Side-chain replacements in a minibinder for an Enterococcus phosphatase

The starting design is a 63-residue minibinder with two helices and an N-terminal loop. How it sits on its target, the 2,3-diketo-5-methylthio-1-phosphopentane phosphatase of Enterococcus, is uncertain, because modelling gives it no reliable placement. All structures here, and all verdicts on whether binding rises, falls or holds, come from computation rather than measurement.

Target sequence: MKKLNESVRYKFVIDFDGTISINDSTTMLAETYIPELHQAYLSDIRQKKISVRTYIKEQLEAIRISKEEFICTLQENMLIDLSFKNFLIKEWDFVIVSAGTCQNVYYSLKGEGMSIPNERVISNQLIFADGKMTVEHPQLFYDQENGVDKAKVIRSYQKQGYQVIFIGDSISDFEGSKAADIVYAKKGQQLSDYLNKQGLPFIEYQDFNEIIEHVQTYIATLR

Starting binder sequence: MDKDDYGLSPLEGLTLIYLEEAKDTLRKVLENEDGEDAEEKIKRAIEYIKEARKTFKKAIAMR

Each candidate is made from the parent, meaning the best design so far, and compared with it. Replacements always refer to the binder.

1. Q: What does D4E/D34F do to a binder in which neither of these loop aspartates has a known partner?
A: The candidate is predicted to bind worse. It still lacks a dependable position on the target, so contacts cannot explain the decline.

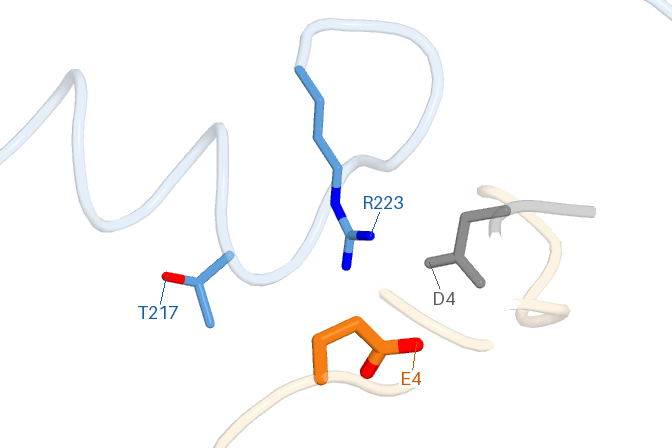
D4E near target Thr217 and Arg223, with the parent laid onto the candidate's pose; close-ups show the old side chain gray, the new one orange and target residues blue. Throughout, dashed lines are the polar contacts of just the one model drawn; some don't hold up in repeat predictions, and the text doesn't count them.

2. Q: What about T25Y, which replaces a first-helix threonine that also has no assignable contacts?
A: Predicted binding is stronger, and this becomes the parent. The binder now has a defined pose, with Tyr25 hydrogen bonding to target Ser156 and resting against Lys159 and Gln160. The large ring probably reaches a stretch of target helix that threonine is too short to cover.

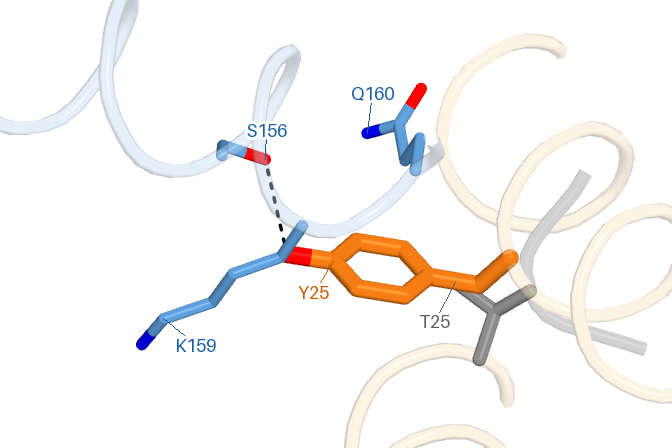
T25Y beside target Ser156, Lys159 and Gln160.

3. Q: Binder Leu16, in the first helix, lies against target Glu119. How does L16I fare?
A: It is predicted to bind worse, and its placement becomes uncertain. Isoleucine branches closer to the backbone than leucine, a small change in shape that may matter in this particular parent.

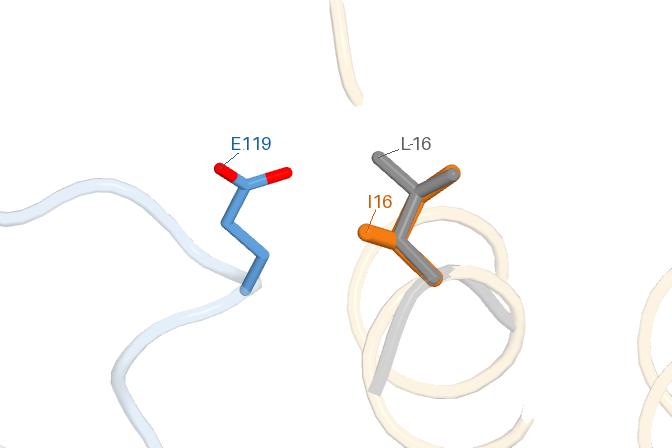
L16I next to target Glu119.

4. Q: Binder Asp2, in the opening loop, forms a salt bridge with target Lys67 and a hydrogen bond with Tyr107. On the binder's second helix, Tyr48 meets target Leu140 and Phe141. What follows from D2L/Y48M?
A: Predicted binding is much weaker, with no reliable pose. Leucine cannot make aspartate's polar contacts and methionine lacks tyrosine's flat ring, so either replacement could be responsible.

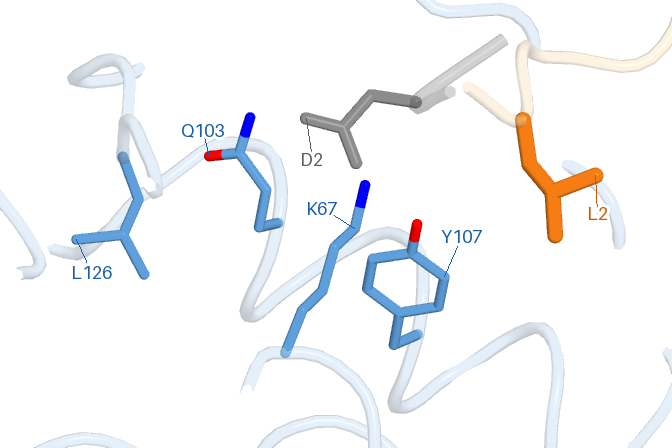
D2L laid onto the parent's pose, among target Lys67, Gln103, Tyr107 and Leu126.

5. Q: In the binder's loop, Asp4 touches target Tyr106 and Asn118 and hydrogen bonds to the latter's backbone, while second-helix Lys58 pairs with target Glu136. What happens with D4A/K58Y?
A: This candidate is predicted to bind far worse and cannot be placed with confidence. Removing a hydrogen-bonding group and a salt bridge together is the likely cause, though their shares are unknown.

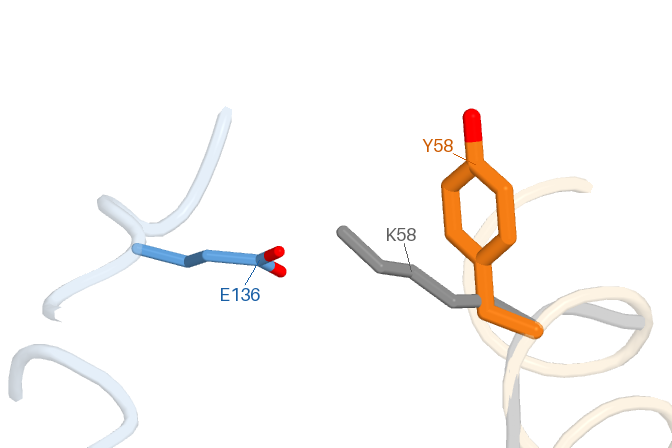
K58Y superimposed on the parent's pose, near target Glu136.

6. Q: Binder Tyr25 contacts target Ser156, Lys159 and Gln160. What is the effect of Y25R?
A: Predicted binding weakens sharply, and the pose is no longer clear. Length alone seems insufficient here: arginine has no aromatic ring and would bring a positive charge toward target Lys159.

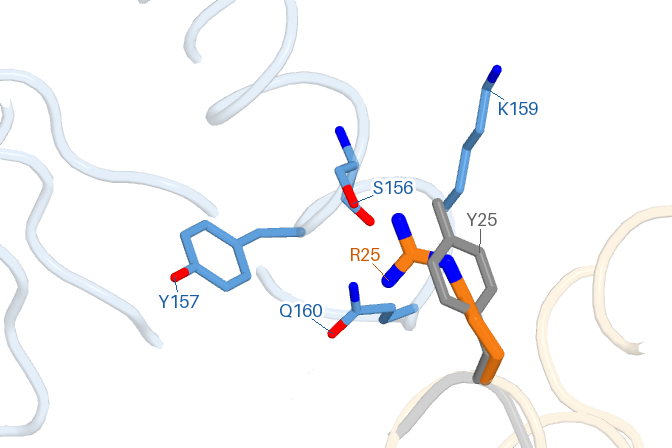
Y25R laid onto the parent's pose, with target Ser156, Tyr157, Lys159 and Gln160.

7. Q: D2E lengthens the binder aspartate that engages target Lys67 and Tyr107, keeping its charge. How does it compare?
A: It is predicted to bind much worse, with no settled placement. One extra methylene may shift the carboxylate more than this parent's interface can absorb.

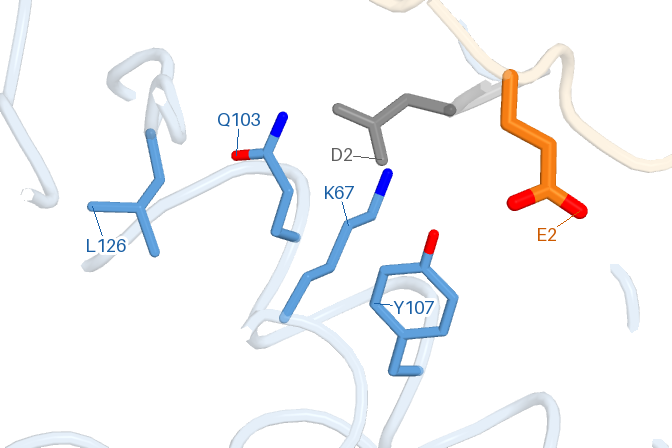
D2E overlaid on the parent's pose, with target Lys67, Gln103, Tyr107 and Leu126.

8. Q: Glu47, on the binder's second helix, leans on target Leu140. What does E47V bring?
A: The result is far weaker predicted binding and an unresolved pose. Although valine is hydrophobic, it is shorter than glutamate and less suited to a helix, so it may fail to reach the leucine.

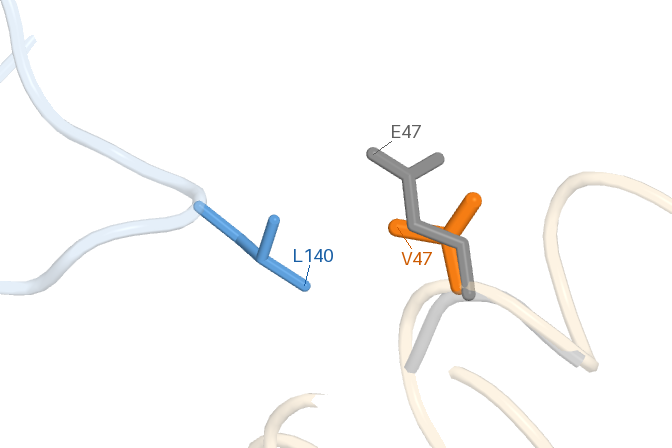
E47V laid onto the parent's pose, beside target Leu140.

9. Q: D2E/K28S alters both the binder's partner for target Lys67 and its first-helix Lys28, which lies along target Gln160 and Gly161. How does the pair do?
A: Predicted binding is much weaker, and no trustworthy pose emerges. D2E alone already causes a large drop in this parent, so little can be learned about the serine.

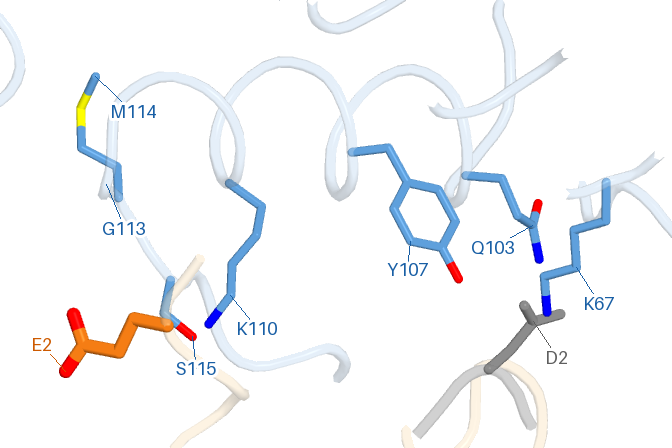
D2E from this pair laid onto the parent's pose, with target residues including Lys67, Tyr107 and Lys110.

10. Q: Arg44, on the binder's second helix, has no consistent contact with the target. What comes of reversing its charge with R44D?
A: The candidate is predicted to bind far better and becomes the parent. Asp44 only grazes target Lys159, but exchanging a positive charge for a negative one near that lysine plausibly turns repulsion into attraction. Elsewhere, binder Asp5 gains a hydrogen bond to target Tyr106, and binder Glu21 and Tyr25 settle against target Tyr157 and Ser156, respectively. Binder Tyr18 loses its hydrogen bond to the backbone of target Gln139.

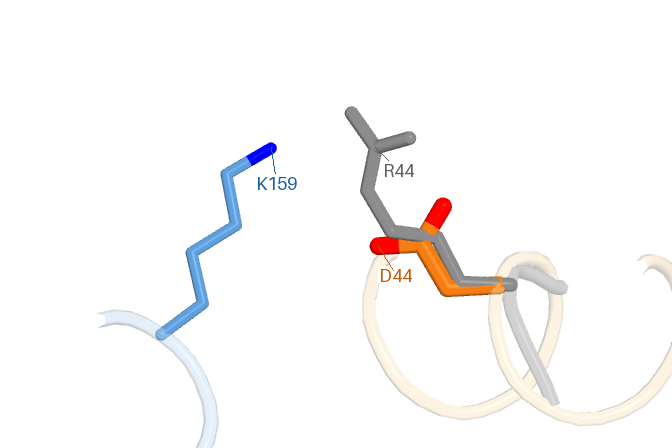
R44D near target Lys159.

11. Q: Binder Lys28 still lies along target Gln160 and Gly161. How does K28L perform?
A: Predicted binding is far weaker. Leu28 keeps only the contact with Gln160, and the packing just gained at target Tyr157 and Ser156 disappears. Lysine's longer, more flexible chain may help seat this part of the helix.

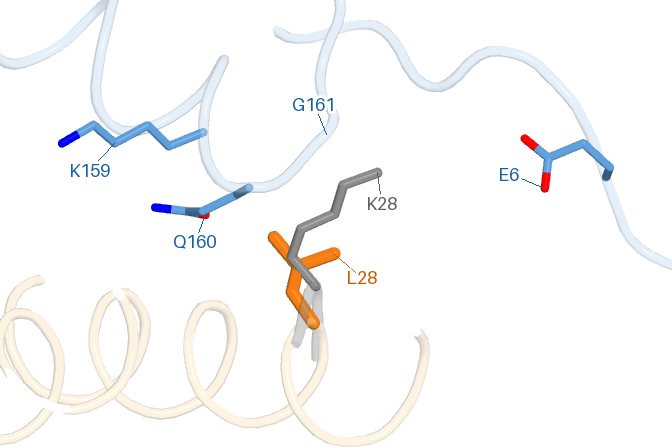
K28L with target Glu6, Lys159, Gln160 and Gly161.

12. Q: Binder Asp4 meets target Tyr106 and Asn118, and binder Tyr25 covers target Ser156, Lys159 and Gln160. What does D4N/Y25F change?
A: It is predicted to bind worse. Phe25 keeps the same packing partners, but Asn4 has no lasting contact, and binder Asp2 loses its bonds to target Lys67, Gln103 and Tyr107. New contacts from binder Glu21 to target Gln160 and binder Tyr48 to target Ser156 evidently do not compensate. A loosened loop is the likelier cause, though neither replacement is tested alone.

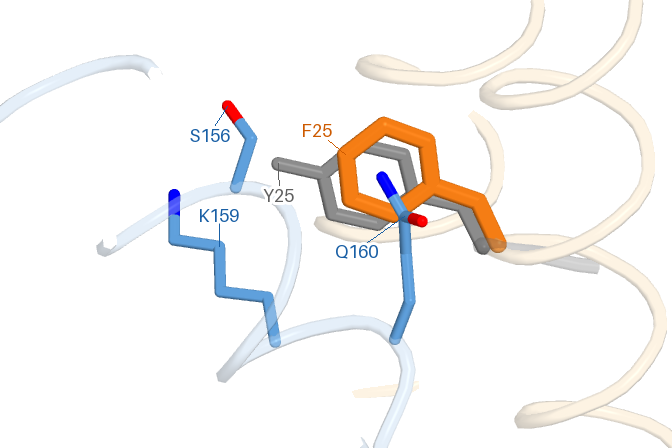
Y25F against target Ser156, Lys159 and Gln160.

13. Q: In the binder's first helix, Leu14 touches target Pro138 and Glu31 forms a salt bridge with target Arg9. Where does L14M/E31R lead?
A: It leads to much weaker predicted binding. Met14 contacts target Ile122 and Phe141 instead, while Arg31 finds no regular partner. The binder's loop gains a backbone hydrogen bond to target Tyr107 but loses bonds to Gln103 and Tyr106, and packing at target Tyr157 goes too. Reversing a charge near Arg9 is a plausible cause, although the methionine may contribute.

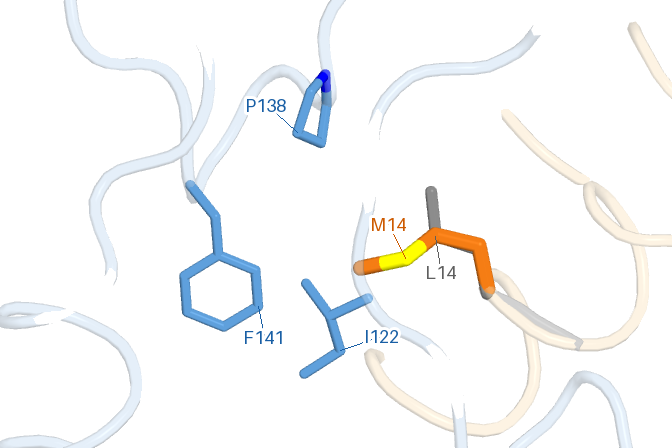
L14M among target Ile122, Pro138 and Phe141.

14. Q: Glu21, in the binder's first helix, hydrogen bonds to target Ser156 and Gln160 and touches Tyr157, while binder Glu33, in the connecting loop, has no stable partner. What about E21G/E33P?
A: This candidate is predicted to bind better, and both replacements are carried forward. Gly21 only brushes target Gln160 and Pro33 makes no persistent contact, but binder Asp24 gains a salt bridge with target Arg9. Binder Asp5 loses its hydrogen bond to target Tyr106, and some packing at target Pro138 and Ser156 is lost. Glycine may let the helix reseat, or proline may stiffen the loop; the pair does not separate these possibilities.

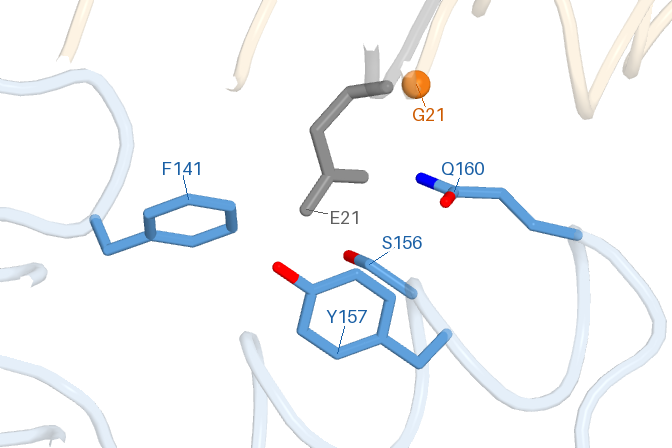
E21G with target Phe141, Ser156, Tyr157 and Gln160.

15. Q: Binder Asp2 now bonds with target Lys67, Gln103 and Tyr107, and binder Tyr48 rests on target Leu140. How does D2E/Y48F compare?
A: Predicted binding is about the same, so the parent stays. Glu2 keeps the salt bridge without the hydrogen bonds, and Phe48 touches both target Leu140 and Phe141. This parent may tolerate glutamate better than the earlier one, or the two replacements may offset each other.

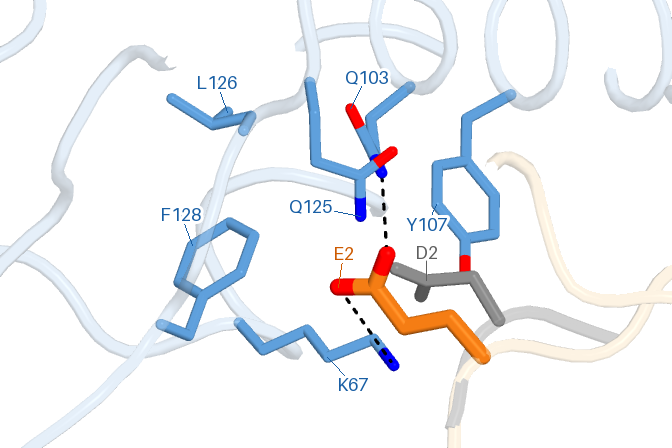
D2E with nearby target residues including Lys67, Gln103, Tyr107 and Phe128.

16. Q: D2E/L16I changes that same aspartate along with binder Leu16, which still touches target Glu119. What is the result in this parent?
A: Predicted binding is essentially unchanged, and the parent is kept. Glu2 retains the salt bridge to target Lys67 and the hydrogen bond to Gln103 while lying against Tyr107, and Ile16 still meets target Glu119. Each replacement hurts an earlier parent, which suggests that the interface now has enough support elsewhere to absorb small changes in shape.

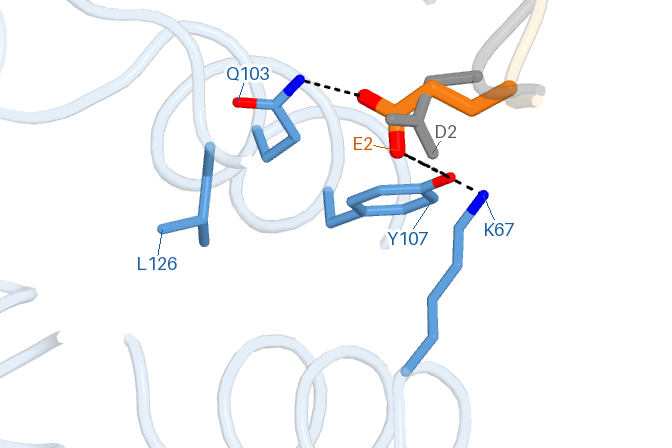
D2E beside target Lys67, Gln103, Tyr107 and Leu126.

17. Q: Gly13, in the binder's first helix, makes only glancing contact with target Asn118 and Glu119. What does G13Q do?
A: The candidate is predicted to bind far worse and has no dependable pose. The helix probably passes too close to this target loop to leave room for glutamine.

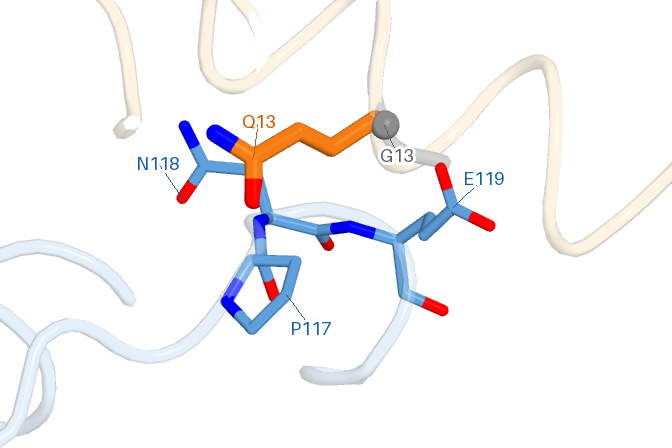
G13Q laid onto the parent's pose, by target Pro117, Asn118 and Glu119.

18. Q: Binder Asp4 engages target Tyr106 and Asn118. Binder Asp24, in the first helix, pairs with target Arg9, touches Gln160 and hydrogen bonds to Tyr162. How does D4Y/D24L fare?
A: Predicted binding is much weaker, and the placement becomes uncertain. Both replacements put bulkier, uncharged groups where carboxylates make polar contacts, so either or both may account for the loss.

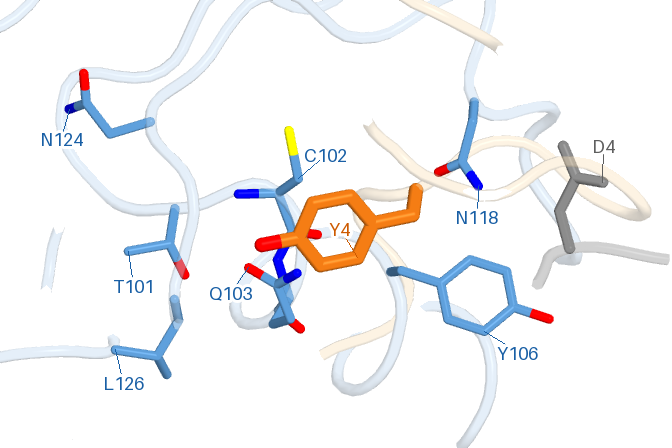
D4Y overlaid on the parent's pose, with target residues including Cys102, Gln103, Tyr106 and Asn118.

The best design overall is candidate 14, which carries E21G/T25Y/E33P/R44D. It has a confidently modelled interface and is predicted to bind far better than the start.

Final binder sequence: MDKDDYGLSPLEGLTLIYLEGAKDYLRKVLENPDGEDAEEKIKDAIEYIKEARKTFKKAIAMR

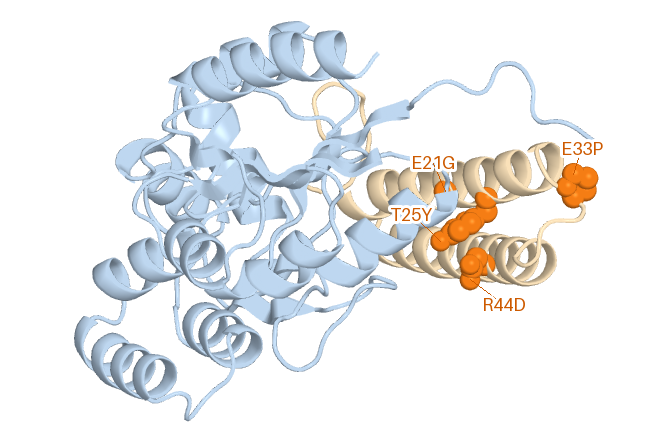
The whole final complex, with the target pale blue, the binder pale orange and the side chains that differ from the start as orange spheres.

So what does this target want from a binder? Around target Lys159 and Gln160, the predictions favor an aromatic ring at binder position 25, with tyrosine the best supported, an aspartate at 44 and a lysine at 28. Each preference rests on a single replacement. In the final model, binder Asp44 and Glu40 both form salt bridges with target Lys159, while binder Asp24 pairs with target Arg9. Glycine at binder position 21 and proline at 33 are favored as a pair.

The binder's opening loop supplies another acidic anchor: Asp2 pairs with target Lys67, Asp4 bonds to the backbone of target Asn118, and Asp5 pairs with target Lys110. Along the binder's helices, the predictions favor a tiny Gly13 beside target Asn118 and Glu119, and a long side chain such as Glu47 against target Leu140, which the binder's Tyr18 and Tyr48 rings also cover.

The predictions argue against arginine at binder positions 25 and 44, added bulk at 13, leucine at 28 and valine at 47. Candidates that remove the binder's acids at 2, 4, 24 or 31, or its lysine at 58, also fare worse, though that evidence comes from paired replacements. Conservative changes such as D2E and L16I depend on the parent, and are best judged in the design that will carry them.